Substitutions in a nanobody against a KANL3/Tex30 domain protein

The target is a KANL3/Tex30 alpha/beta hydrolase-like domain-containing protein from Candidatus Woesebacteria.

Target sequence: MNLILLGGNGVDNKDWIEEIELILKPYFKSTQIQYYDHWKSGTELINLNKEVDKLIKNINLKAKYIIFAKSVGSLVATKAIFDEKILPIKCFFVGVPVHWAYKHNFDINKWFKNLKVPLTIIQHTNDPITSAKELKIFLKAEGVINYNLVEWPGNDHFYKELDRIKTFVINTAK

Starting nanobody, numbered sequentially along the chain: QVQLVESGGGLVQAEGSLRLSCLVSGDVPDVWSEGWYRQAPGKQREFVARITFTGRIKYADSVRGRFTISKDNSKKTLYLQMGSLQPEDTAVYYCRLAAYLAYWGQGTQVTVSS

Modelled complex:
């Protein structure tokens, strides 16, 4: 099984996704991080359309793959699926950033609407960008039914529980 | 309010050394990473060095072996020791803290003469 890894917006999310790749790499046939163009400066907002186009060029669309995405990475994945450019077997999302997407005028409602790809989502109870409760309401409102929302105690958007995330992913990627 | 104040910049001859400091004032809970970036005239801001949330130290290839990042938590200060400076290191150097938001200093000028 091939694993595609999508980090969050800031360059600190590059470090986070690299740590995740390091601990997951032994359990997958291949792992691949998409390195966002704006990470070179560390100051710019993601260009979502460019990153979706780049993702399509850089992955083997004919192989079976799973997407693991942190925060803004979930927007890259869902837009690519919405545009019918990728079809992963399943997605793991960590910290889906609904209100951040609204603030930056990203059409997250459209991209999640009636999404059928199986989702597993890890969300902190009191994530300051989007709480687990708010996310559940959002998913229901957009008609997403094929999901497992895993709520963990927490009040941050960092998700530093790397070993717990590893264990959860390897147990559910079967 | 979080404020970052860089100091230690200046004019130095090639092969010289400088030590930059970044004093963090205010209360920044849950610091994610701490780092240095630089911007030369007419160029994009670029990464120089950072300390990650797991304590790993990362350097841009252009500075590896010449620059050393460190911090002193008791003084709330991030440092960049720059050695073997070259004219291409001339830039405004910015301190950055990542937490929930990214915080930037105002920058300090480093000029390396040949």

The structures here are computed, and every binding outcome is a prediction drawn from them rather than a measurement.

Step 1. In the starting design, our first running best, the nanobody's F53 in CDR2 rests against target W16, E19, K160 and L162. In which direction does F53K push binding? Prediction: downward, and the variant cannot be placed reliably. Lysine probably suits the greasy W16 and L162 poorly, and brings a like charge near K160.

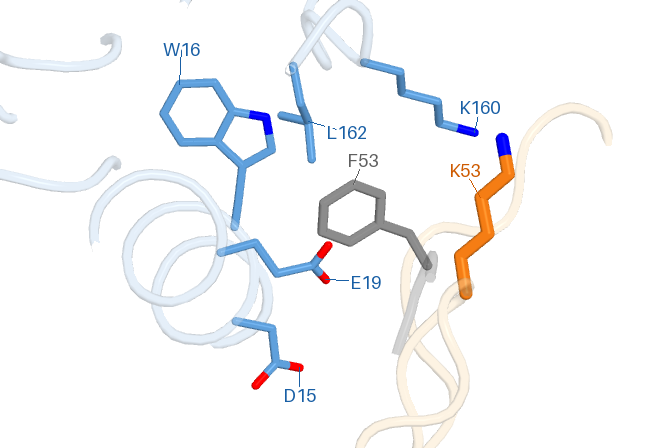
F53K beside target W16, E19, K160 and L162, with the old side chain gray, the new one orange and target residues blue. Throughout, dashed lines are the polar contacts of just the one model drawn; the text goes by what most predictions agree on, which may be fewer bonds.

Step 2. The nanobody's R50, also in CDR2, forms a salt bridge with target D15 but lies near the positive K14. Is R50W a gain, a loss or neutral for binding? Prediction: a loss, with the pose uncertain. The salt bridge is apparently worth more than relief from K14.

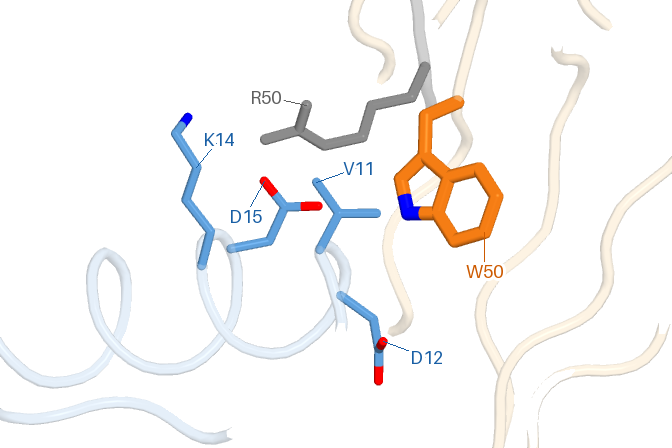
R50W with target V11, D12, K14 and D15.

Step 3. In CDR3, R96 pairs with the target's acidic D12. Should we expect R96A to boost binding? Prediction: no, expect a decline. No dependable pose emerges, but alanine has neither the reach nor the charge to keep that pairing.

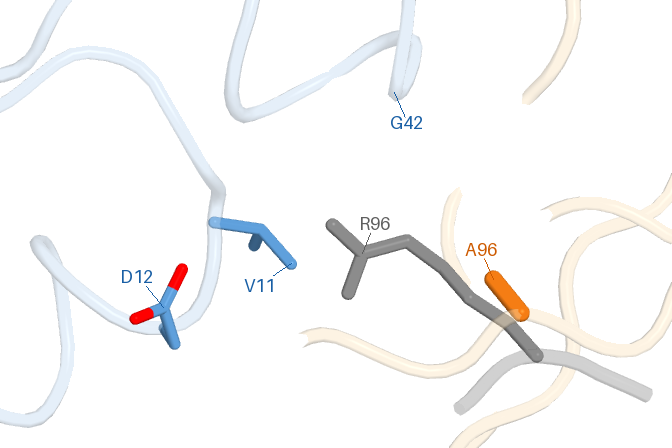
R96A with target V11, D12 and G42.

Step 4. Return to the nanobody's R50 and its bridge to target D15. Which way does R50Y move binding? Prediction: downward, again without a trustworthy pose. Tyrosine can donate a hydrogen bond, but like tryptophan it lacks the charge that D15 seems to favor.

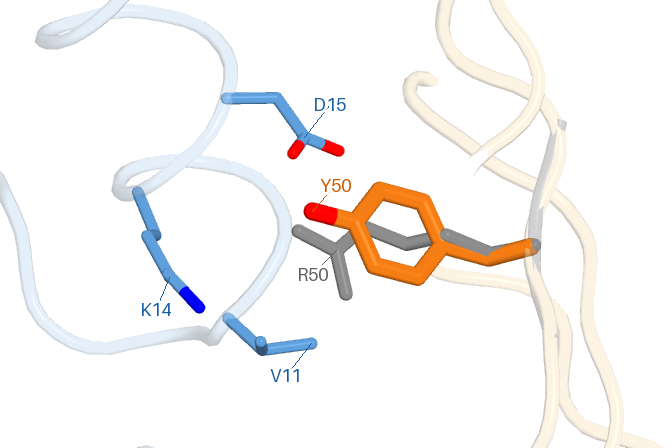
R50Y laid onto the earlier design's pose, with target V11, K14 and D15.

Step 5. In CDR1, S33 only grazes target D12. Would you label S33E a gain, a loss or neutral? Prediction: a loss, and the binding geometry is unresolved. A larger, negative side chain beside an aspartate could cause both crowding and repulsion.

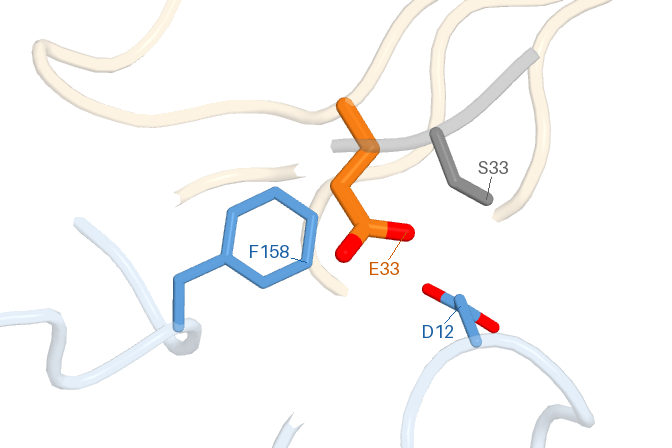
S33E with target D12 and F158.

Step 6. The nanobody's F53 lies across target W16, E19, K160 and L162. Is F53I likely to strengthen binding? Prediction: no, expect weaker binding, with no clear placement. Being hydrophobic is seemingly not enough, as branched isoleucine lacks the ring's broad, flat face.

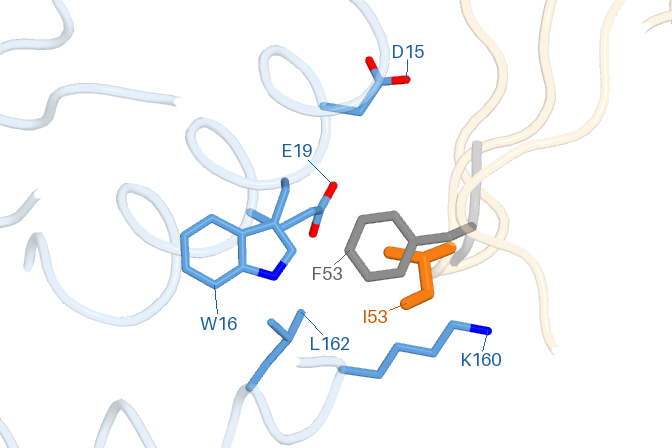
F53I with target W16, E19, K160 and L162.

Step 7. The nanobody's S33 makes only slight contact with target D12. In which direction does S33I push binding? Prediction: downward, with the pose in doubt. Since both an acidic and a nonpolar replacement fare worse, limited room may be the common cause.

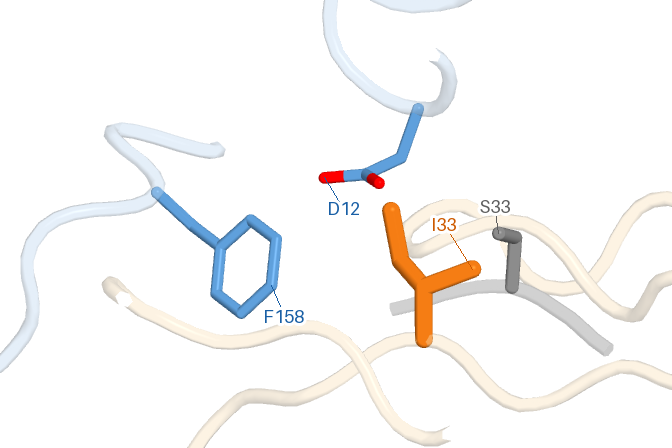
S33I with target D12 and F158.

Step 8. In CDR3, A99 just brushes target F158. Does A99W count as a gain, a loss or neutral? Prediction: roughly neutral, so the running best stays. Tryptophan could in principle stack on F158, but the pose is too uncertain to show whether it does.

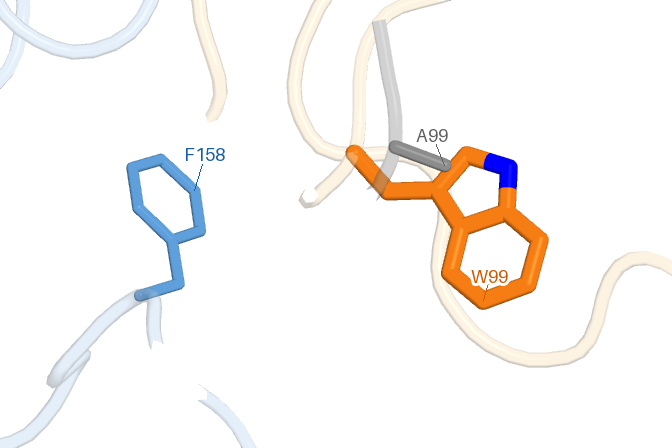
A99W with target F158.

Step 9. Consider again the nanobody's F53, against target W16, E19, K160 and L162. Should we expect F53R to boost binding? Prediction: no, expect a decline, without a settled pose. Arginine might pair with E19, yet all three replacements suggest that the aromatic ring serves this patch better.

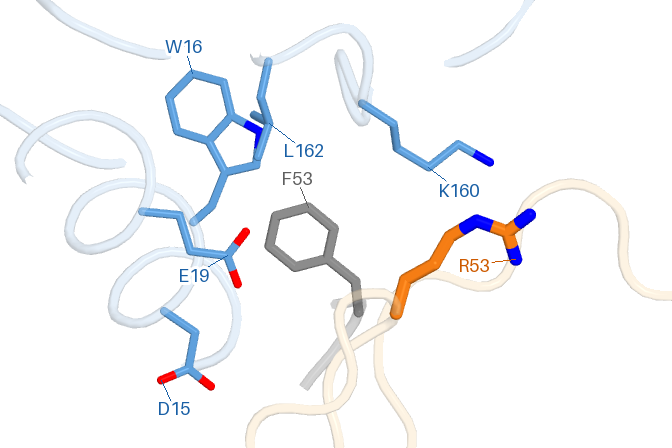
F53R with target W16, E19, K160 and L162.

Step 10. In CDR2, R56 lies against target E19 and forms a salt bridge with it. Where does R56S send binding? Prediction: downward. The modelled arrangement is unreliable, but short, neutral serine presumably gives up both the contact and the charge pairing.

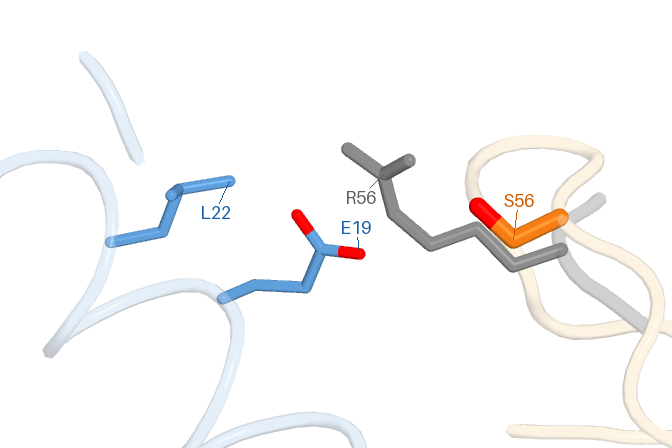
R56S with target E19 and L22.

Step 11. The nanobody's R96 still bridges to target D12. Is R96E a gain, a loss or neutral? Prediction: a loss, with no convincing pose. Like alanine, glutamate removes the positive charge, and it may also repel D12.

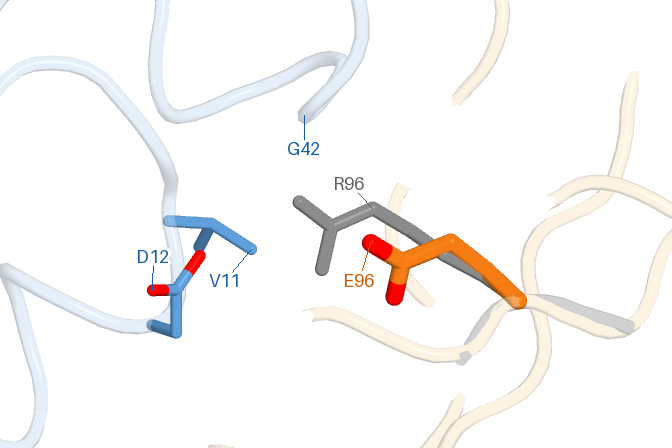
R96E laid onto the earlier design's pose, with target V11, D12 and G42.

Step 12. In CDR2, T54 touches target E19 and hydrogen-bonds to it. Should T54H improve binding? Prediction: no, expect a decline, and the placement is unclear. Histidine can form hydrogen bonds too, but its ring probably cannot match the short geometry of threonine's hydroxyl.

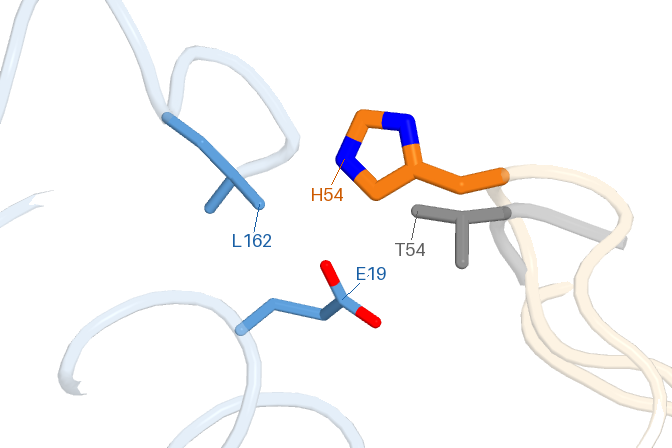
T54H with target E19 and L162.

Step 13. In CDR1, W32 sits against target D12 and F158. In which direction does W32R push binding? Prediction: upward, making this the running best. R32 keeps both contacts and forms a salt bridge with D12, while the nanobody's R96 loses its own. The nanobody's D30 trades contact with target F158 for a salt bridge to K160, and its F53 swaps K160 for F158. A slimmer, flexible side chain may let these neighbors settle better.

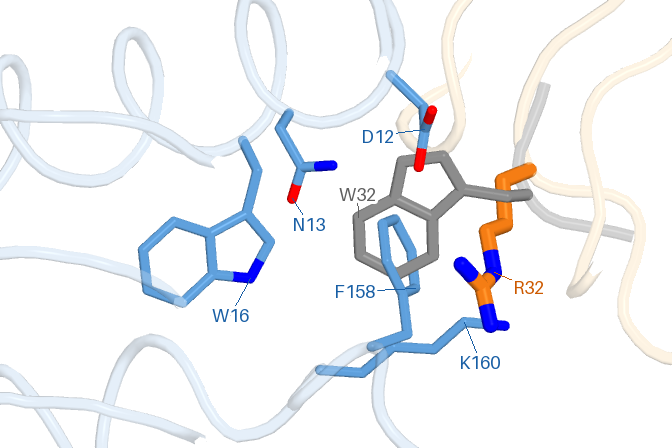
W32R with target D12, N13, W16, F158 and K160.

Step 14. The nanobody's new R32 touches target F158 and bridges to D12. Would you call R32M a gain, a loss or neutral? Prediction: a gain, and it is carried forward. The pose shifts, and M32 reaches target W16 and K160 as well as D12 and F158. The nanobody's D30 regains F158, while its F53 returns to K160 and leaves D15 and F158. Here, flexible nonpolar contact with the two aromatic rings seems to repay the lost salt bridge.

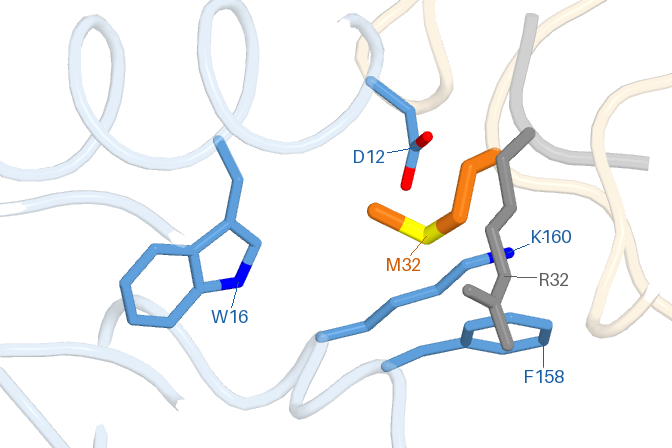
R32M with target D12, W16, F158 and K160.

Step 15. In CDR2, T52 leans on target D15. Should we expect T52I to boost binding? Prediction: yes, a boost is likely, and I52 joins M32 in the running best. Isoleucine keeps D15 and reaches target E19, which the nanobody's F53 releases. In CDR3, Y100 gains contact with target F158 and a hydrogen bond to the backbone of H157. The longer side chain probably covers more of the helix, though its contacts do not explain the change at Y100.

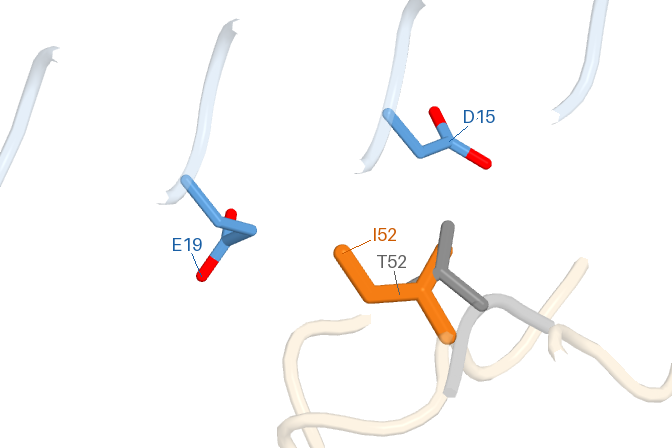
T52I with target D15 and E19.

Step 16. With I52 in place, the nanobody's M32 contacts target W16, F158 and K160. Which way does M32R move binding? Prediction: nowhere much, so M32 stays. R32 touches only F158, with no bridge to D12. The nanobody's D30 and V31 lose their bonds to target K160, and its Y100 loses the bond to H157, while its F53 picks up F158 and its A98 picks up D12. These changes do not readily explain the tie, but methionine's earlier advantage appears to depend on its surroundings.

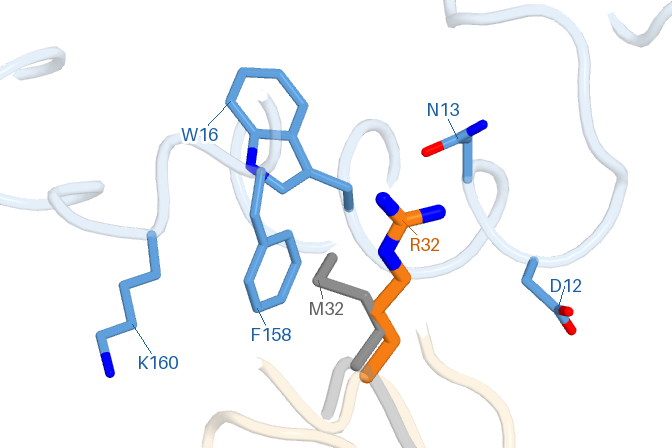
M32R with target D12, N13, W16, F158 and K160.

The best design overall carries W32M and T52I. It is predicted to bind far better than the start, with moderate confidence in the modelled interface.

Final sequence: QVQLVESGGGLVQAEGSLRLSCLVSGDVPDVMSEGWYRQAPGKQREFVARIIFTGRIKYADSVRGRFTISKDNSKKTLYLQMGSLQPEDTAVYYCRLAAYLAYWGQGTQVTVSS

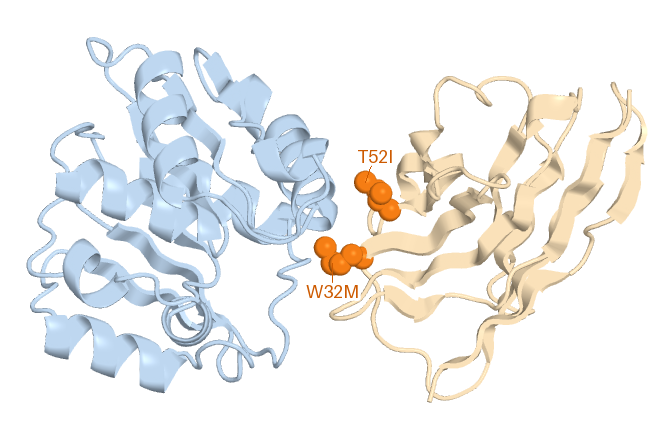
The final complex, with the target pale blue, the nanobody pale orange and side chains that differ from the start as orange spheres.

For this target, the predictions favor positive charges facing its acidic residues: nanobody R96 for D12, R50 for D15 and R56 for E19. The nanobody's untested K58 also bridges to D15 and E18. Against the target's helix, they favor a small hydrogen-bond donor at nanobody position 54 and isoleucine over threonine at 52.

The target's W16, F158, K160 and L162 patch appears to want an aromatic ring at nanobody position 53 and a long, flexible side chain at 32, where methionine and arginine finish about level. In the final model, nanobody D30 and the V31 backbone hold target K160, while Y100 engages H157 and F158, though none of these three is varied.

The predictions argue against removing the arginines at nanobody positions 50, 56 and 96, replacing F53 with a charged or aliphatic residue, or enlarging S33 or T54. Tryptophan at 99 brings no predicted benefit.